# Reading an antibody interface with an ANR family regulator

Our starting design is an antibody Fv, modelled against a largely helical patch of an ANR family transcriptional regulator from Pasteurellaceae.

Starting design: VH: QVQLVQSGAEVKKPGASVKVSCKASGYNFTKSLINWVRQAPGQGLEWMGEIASLSDTAYYDEKFQGRVTMTRDTSISTAYMELSRLRSDDTAVYYCARVPLGDSLSLDYWGQGTTVTVSS VL: DIQMTQSPSFLSASVGDRVTITCRASQSIEINLAWYQQKPEKAPKRLIYKASNLQSGVPSRFSGSGSGTEFTLTISSLQPEDFATYYCQQDYGDPLTFGQGTKLEIK

Target: MNDELAAISASYAQHNRYQHYAEKAVEAERKGNYKEAQDHWEVAKLSAKKTANRDWAEQRAEFCKRMHNKPF

Structure prediction before any mutation:
Amino acid sequence: MNDELAAISASYAQHNRYQHYAEKAVEAERKGNYKEAQDHWEVAKLSAKKTANRDWAEQRAEFCKRMHNKPF
Amino acid sequence: QVQLVQSGAEVKKPGASVKVSCKASGYNFTKSLINWVRQAPGQGLEWMGEIASLSDTAYYDEKFQGRVTMTRDTSISTAYMELSRLRSDDTAVYYCARVPLGDSLSLDYWGQGTTVTVSS
Amino acid sequence: DIQMTQSPSFLSASVGDRVTITCRASQSIEINLAWYQQKPEKAPKRLIYKASNLQSGVPSRFSGSGSGTEFTLTISSLQPEDFATYYCQQDYGDPLTFGQGTKLEIK
């Protein structure tokens, strides 16, 4: 996450849909709002043009889904 | 079944604002985006932006930035689009439409449309 | 902005005909393309998403194909209720953009 997040932040020179939802997803994760974060990563995934971004968003959405569904 | 029901037609003067509502039913409102698309008389479809239903996160087309606000009220499963500083070329039918999370960013169900007429 | 160009803009056909409408994107959109049908004074209705997936409840005579920059919507045997305007739309870039429409009329 840290290296990928830094790369996402550096590429935000042209504000776009992927970057918008990725930023919101990261913000939600840091607040522990994993259901919200999952939804934002799903939109980011669908908006991603680069395969690396799409794969990253998918991995984060799955992580957030697991965190949201934790029994404890 | 999924249904989006929009508020009624509006007639506005230049410089005014309009707020259109879109009430959703038949699905989990919080598992979607609501997009707003307009169609001027005799013209094609123009995407305006979207609101994420769960988090109140909006994303707008640059040409509407500063004039449009998209919001929602999850307690009544309703999305809103407000367009300010109206001018005559804002005359159009305004549609809300759903993006279900998980398949694509295209628009699977549409509201019936709200006609907004801007005239002096 | 990604420009979507449909052809033809206008098409006249008879019931029972096979109809093909094409949509070209100004850059690759992979398979991120949807097709909509709009009848006069009605909201659009999604027919196809992700280039080739048929929306639930849409008749199987509708099909879509293509990837990259070239896409087609095919109606295998035109029915009276199919006379409408058809729009393609890309959901790859931002803003989302639509083709200018193809009006399909009865011959």

Every structure and outcome here is a computed prediction, untested by experiment. Binder residues carry HC (heavy chain) or LC (light chain) and are numbered sequentially along each chain; unlabelled residues are the target's.

HC Glu50 forms a salt bridge with Arg17 and hydrogen-bonds to Tyr21, while HC Tyr59 and LC Asp94 hold the Arg17 backbone. HC Leu33 rests on Val43, HC Leu54 lies against Lys35 and Glu36, and LC Glu30 pairs with Arg54. Each mutant is built from the best design so far, the incumbent, and compared with it.

## Mutant 1

Problem: Do HC tyrosine 59 to methionine and HC leucine 105 to isoleucine give better predicted affinity than the incumbent has?

Solution: No, poorer predicted affinity. Methionine lacks the hydroxyl that holds the Arg17 backbone and gives up Asn16 and Tyr21. Isoleucine only grazes Arg17 and Leu46, and the binder shifts. Either swap could be responsible.

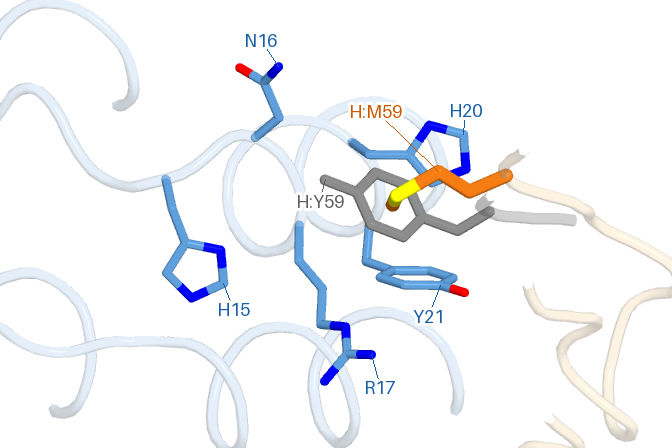
HC tyrosine 59 to methionine near Arg17, His20 and Tyr21, with the old side chain gray, the new orange and target residues blue. Here and below, any dashes link polar atoms that lie close in one sampled model; the description keeps to bonds found in a majority of the models.

## Mutant 2

Problem: Does the mutant with HC alanine 52 to leucine and LC leucine 96 to lysine outperform the incumbent at predicted binding?

Solution: Yes, by a wide margin, and both swaps carry forward. Where alanine merely brushes His40, HC Leu52 settles against Asp39 and His40. Better filling may outweigh the awkward positive charge that LC Lys96 brings near Arg17, but neither swap is isolated.

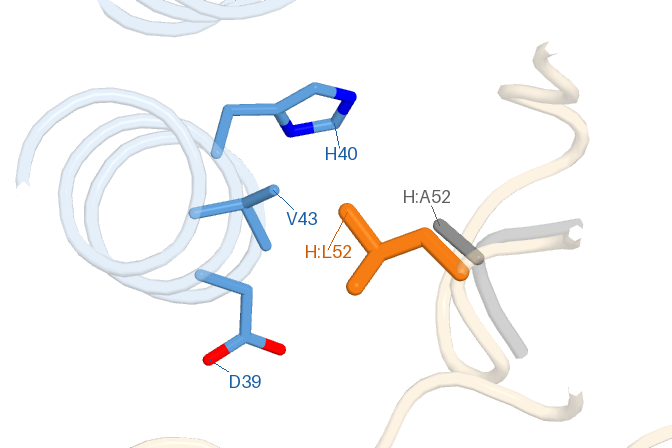
HC alanine 52 to leucine beside Asp39, His40 and Val43.

## Mutant 3

Problem: Is HC serine 104 to threonine tolerated without loss of predicted affinity?

Solution: Yes, predicted affinity even improves, and the swap stays. Both side chains only skim Leu46, so direct contact explains little. The LC Gly93 backbone gains a hydrogen bond to Arg17, suggesting an indirect effect.

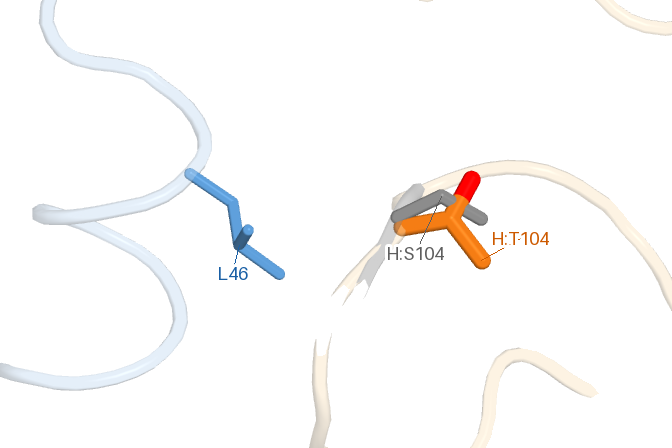
HC serine 104 to threonine near Leu46.

## Mutant 4

Problem: Do HC leucine 33 to valine and LC aspartate 94 to glutamate weaken or strengthen the modelled grip?

Solution: They weaken it greatly. The binder sits differently, with valine on Tyr21 instead of Val43. Glutamate preserves the charge, yet trades aspartate's salt bridge and hydrogen bond at Arg17 for links to Lys24 and His20.

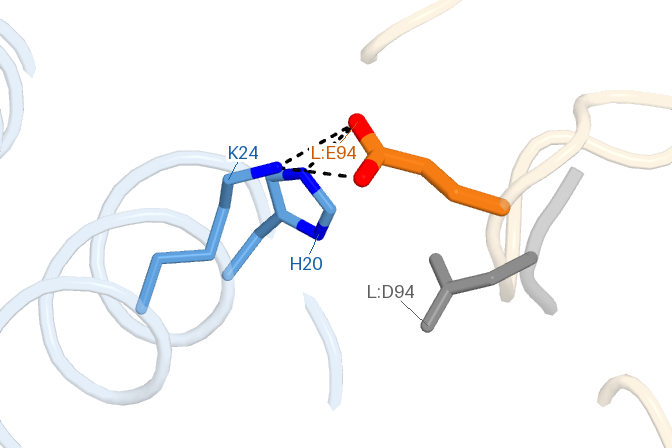
LC aspartate 94 to glutamate near His20 and Lys24, with the old binder superposed on the new pose.

## Mutant 5

Problem: Would HC leucine 33 to valine alone be expected to bind better or worse than the incumbent?

Solution: Far worse. Valine is hydrophobic too, but one carbon shorter, and it scarcely reaches Val43. Reach appears to matter here.

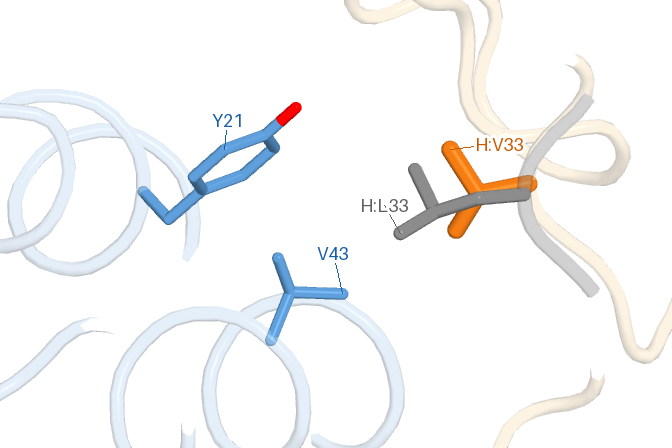
HC leucine 33 to valine beside Tyr21 and Val43.

## Mutant 6

Problem: True or false: HC glutamate 50 to phenylalanine, HC tyrosine 59 to leucine and HC leucine 105 to phenylalanine change predicted binding very little.

Solution: False; predicted binding deteriorates sharply. The mutant cannot be placed reliably, so its contacts are unknown. Removing the polar groups that hold Arg17 and Tyr21 is a plausible cause.

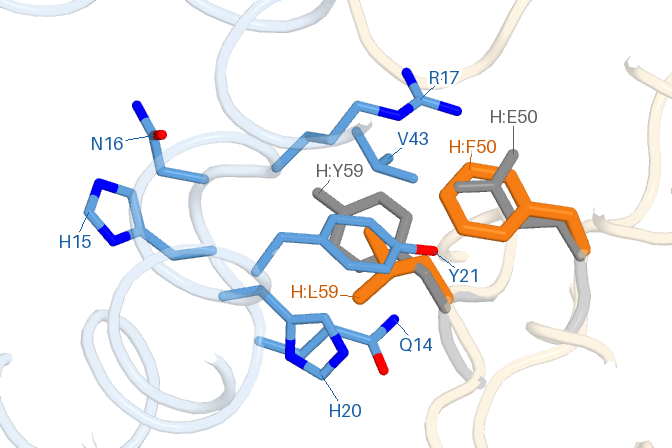
HC tyrosine 59 to leucine and HC glutamate 50 to phenylalanine, overlaid on the earlier pose near Arg17 and Tyr21.

## Mutant 7

Problem: Do HC leucine 33 to arginine and HC tyrosine 59 to glutamate give better computed affinity?

Solution: No, much poorer. In a different pose, arginine pairs with Asp39, while glutamate pairs with Lys24 but approaches the like-charged Glu36. These salt bridges apparently cannot replace leucine's fit on Val43 and tyrosine's broad contact around Arg17.

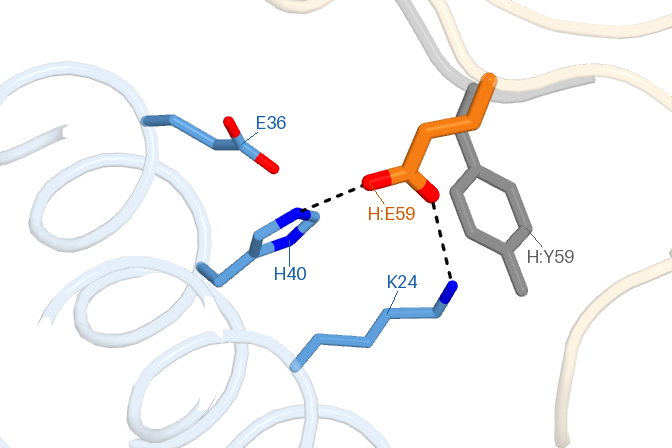
HC tyrosine 59 to glutamate near Lys24, Glu36 and His40, with the old binder superposed on the new pose.

## Mutant 8

Problem: Does HC leucine 54 to phenylalanine outperform the incumbent at predicted binding?

Solution: No, it underperforms badly. The ring leaves Lys35 and Glu36 for Asp39, Glu42 and Val43, and HC Ser55 loses its hydrogen bond to His40. With these neighbours, the extra bulk seems to disturb the loop's fit.

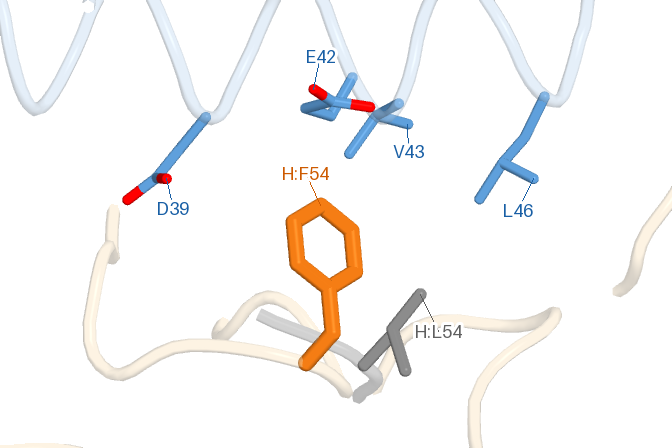
HC leucine 54 to phenylalanine near Asp39, Glu42 and Val43, with the old binder superposed on the new pose.

## Mutant 9

Problem: Are HC leucine 54 to arginine, HC leucine 105 to tryptophan and LC glutamate 30 to serine tolerated without loss of predicted affinity?

Solution: No, much predicted affinity is lost. Arginine pairs with Asp39 but crowds the positive Lys35, and serine forfeits the Arg54 salt bridge. Tryptophan keeps Leu46 and adds Arg17, so the charge changes are plausible suspects.

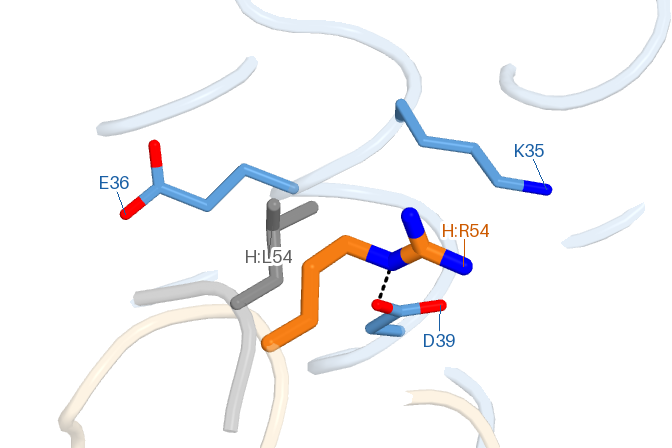
HC leucine 54 to arginine beside Lys35, Glu36 and Asp39.

## Mutant 10

Problem: Can you tell me whether LC aspartate 94 to leucine weakens or strengthens the predicted grip?

Solution: It weakens it severely, and no dependable pose emerges. Leucine's side chain can supply neither the salt bridge nor the hydrogen bond to Arg17. Together with the earlier glutamate mutant, this suggests that a short acid suits the position.

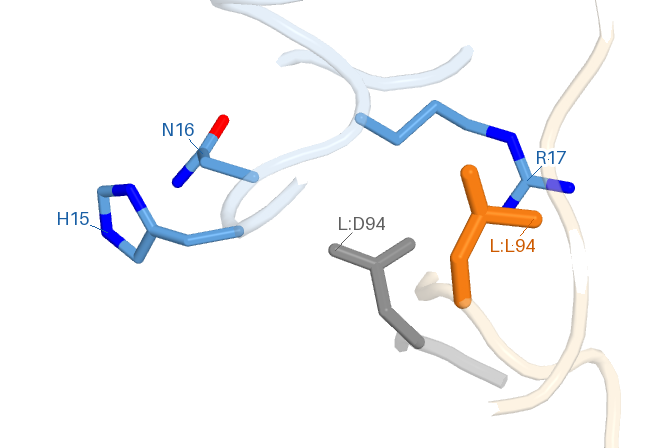
LC aspartate 94 to leucine, overlaid on the earlier pose near Asn16 and Arg17.

## Mutant 11

Problem: Would HC glutamate 50 to leucine be expected to bind better or worse?

Solution: Far worse than the incumbent, with the binder's placement uncertain. Glutamate's carboxylate engages both Arg17 and Tyr21, and a hydrocarbon presumably leaves those polar partners unsatisfied.

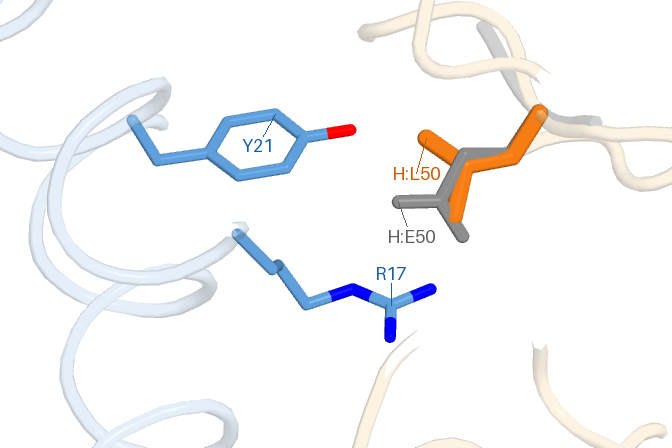
HC glutamate 50 to leucine, overlaid on the earlier pose near Arg17 and Tyr21.

## Mutant 12

Problem: True or false: HC glycine 102 to histidine, HC leucine 105 to tyrosine and LC tyrosine 92 to proline hardly change modelled binding.

Solution: False; it deteriorates greatly. Both enlarged HC residues lose touch with Leu46, perhaps for lack of room. Proline only brushes Lys49, and the salt bridge between LC Asp94 and Arg17 disappears.

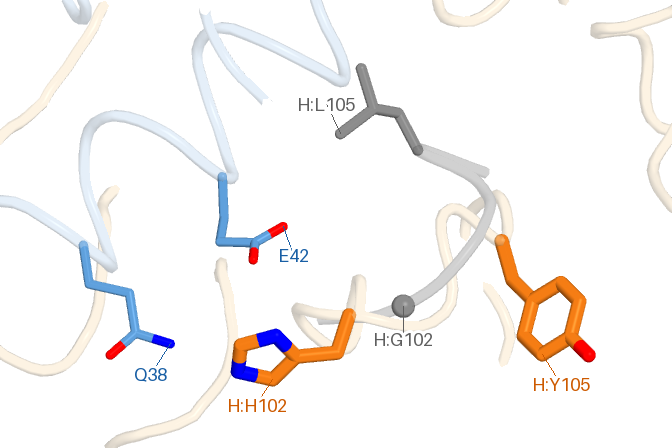
HC leucine 105 to tyrosine and HC glycine 102 to histidine, with Gln38 and Glu42 drawn and the old binder superposed on the new pose.

## Mutant 13

Problem: Do HC glutamate 50 to tyrosine, HC leucine 54 to asparagine and HC tyrosine 59 to aspartate give better predicted affinity?

Solution: No, far poorer. There is no trustworthy arrangement to inspect, but replacing two partners of Arg17 and Tyr21 at once probably contributes.

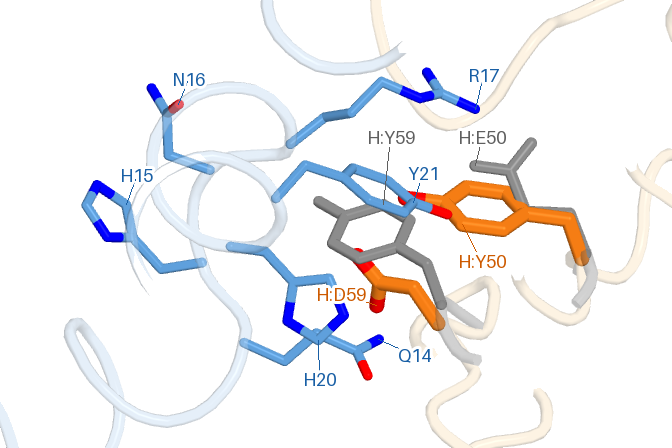
HC tyrosine 59 to aspartate and HC glutamate 50 to tyrosine, overlaid on the earlier pose near Arg17 and Tyr21.

## Mutant 14

Problem: Does combining HC leucine 52 to proline, HC leucine 54 to phenylalanine and LC proline 95 to serine outperform the incumbent at predicted binding?

Solution: Yes, it outperforms, and all three carry forward. HC Pro52 leans on Tyr21, while HC Phe54 takes over Asp39 and His40 from HC Leu52. Proline may make room for the ring that fares so poorly alone, though no swap can claim sole credit. LC position 95 makes no lasting contact either way. HC Ser55 switches its hydrogen bond from His40 to Glu36, and HC Glu50 nestles against Tyr21 while losing its Arg17 salt bridge.

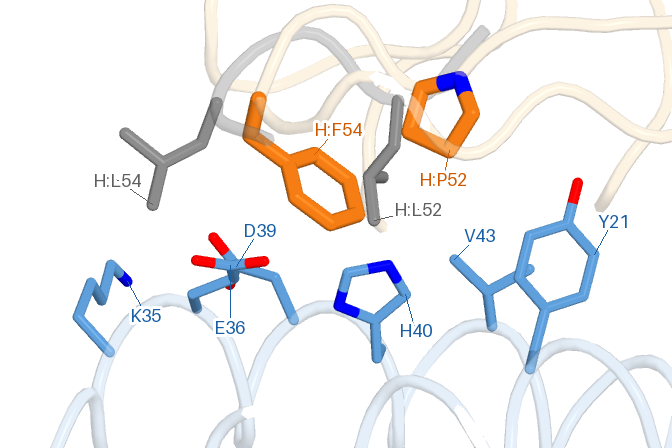
HC leucine 54 to phenylalanine and HC leucine 52 to proline near Tyr21, Asp39 and His40.

## Mutant 15

Problem: Are HC phenylalanine 54 to leucine and HC aspartate 103 to glutamate tolerated without loss of computed affinity?

Solution: No, computed affinity falls. Leucine returns to Lys35 and Glu36, giving up Asp39 and His40, while either acid only grazes Leu46. This suggests that the ring is useful alongside HC Pro52, although the second swap may contribute.

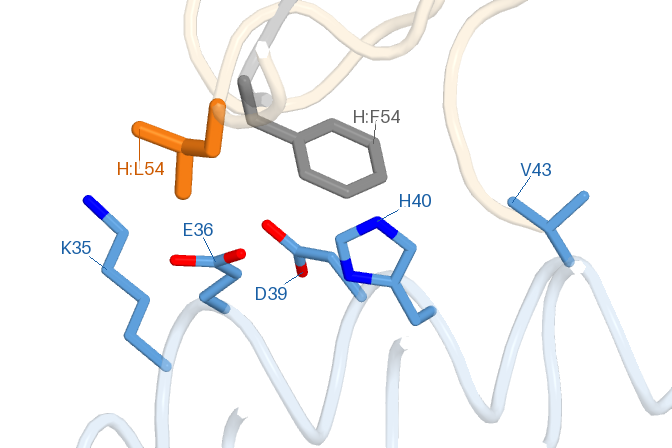
HC phenylalanine 54 to leucine among Lys35, Glu36, Asp39 and His40.

## Mutant 16

Problem: Do HC proline 52 to valine, HC valine 99 to glutamine and LC tyrosine 92 to glycine weaken or strengthen the modelled grip?

Solution: They weaken it. HC Val52 still meets Tyr21, HC position 99 still lacks a consistent partner, and glycine surrenders most contact with Lys49. Hydrogen bonds from HC Ser55 to Glu36 and the HC Thr57 backbone to His20 vanish, perhaps reflecting an altered loop shape.

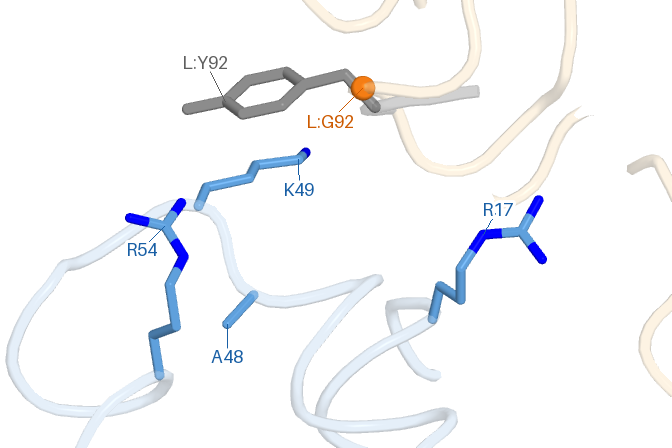
LC tyrosine 92 to glycine near Arg17, Lys49 and Arg54.

## Mutant 17

Problem: Would the mutant with HC leucine 33 to tryptophan, HC tyrosine 59 to tryptophan and HC leucine 101 to lysine be expected to bind better or worse?

Solution: Far worse. HC Trp33 still touches Val43, but HC Trp59 loses tyrosine's hydrogen bonds to the Gln14 and Arg17 backbones. Lysine leaves Asp39 to pair with Glu42, close to the positive Lys35. Larger rings apparently do not compensate.

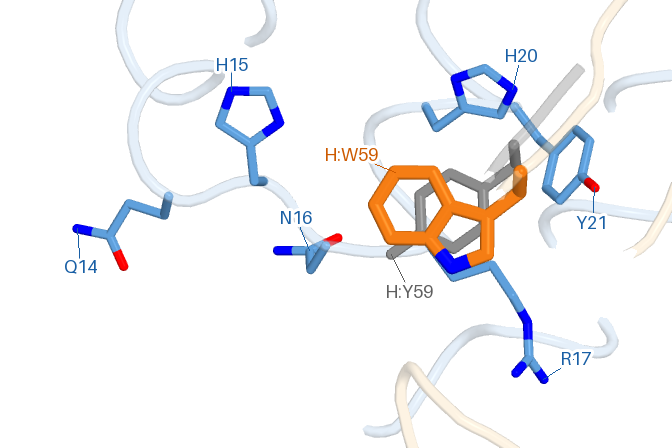
HC tyrosine 59 to tryptophan near Gln14, Arg17 and His20.

## Mutant 18

Problem: True or false: LC tyrosine 92 to glycine and LC lysine 96 to leucine change predicted binding very little.

Solution: True, and the incumbent stays. Glycine loosens contact with Lys49, while lysine and leucine alike scarcely meet Arg17. Both positions may be permissive here, or their effects may cancel.

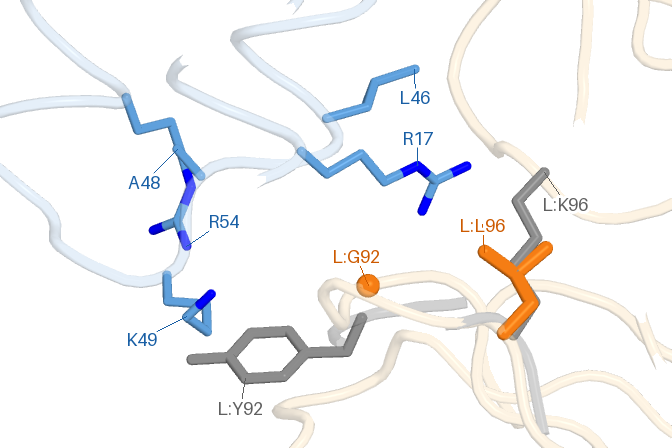
LC tyrosine 92 to glycine and LC lysine 96 to leucine near Arg17, Leu46 and Lys49.

## What the predictions favor

Mutant 14 is the overall best, with far better predicted binding than the start. It carries HC Pro52, HC Phe54, HC Thr104, LC Ser95 and LC Lys96.

Final design: VH: QVQLVQSGAEVKKPGASVKVSCKASGYNFTKSLINWVRQAPGQGLEWMGEIPSFSDTAYYDEKFQGRVTMTRDTSISTAYMELSRLRSDDTAVYYCARVPLGDTLSLDYWGQGTTVTVSS VL: DIQMTQSPSFLSASVGDRVTITCRASQSIEINLAWYQQKPEKAPKRLIYKASNLQSGVPSRFSGSGSGTEFTLTISSLQPEDFATYYCQQDYGDSKTFGQGTKLEIK

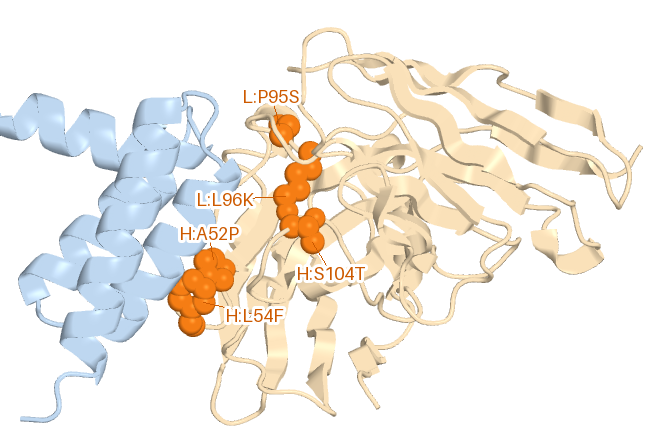
The final complex, with the target pale blue, the binder pale orange and side chains that differ from the start as orange spheres.

Around Arg17 and Tyr21, the predictions favor specific polar partners: glutamate at HC 50, a short acid at LC 94, and tyrosine, with both ring and hydroxyl, at HC 59. Their hydrogen bonds may matter more than any particular salt bridge. In the best design, HC Glu50 holds Tyr21 without pairing with Arg17, and LC Asp94 holds the Arg17 backbone while pairing with Lys49.

Along the helix from Asp39 to Leu46, they favor well-fitted hydrophobic side chains: leucines at HC 33 and HC 105 for Val43 and Leu46, and cover for Asp39 and His40, best supplied by HC Phe54 in the company of HC Pro52.

They disfavor shortening HC 33, making the acids at HC 50 or LC 94 hydrophobic, and combining HC Phe54 with HC Leu52. Mutants with aromatic rings at HC 105 or new positive charges near Lys35 also fare poorly, although those swaps are only seen alongside others.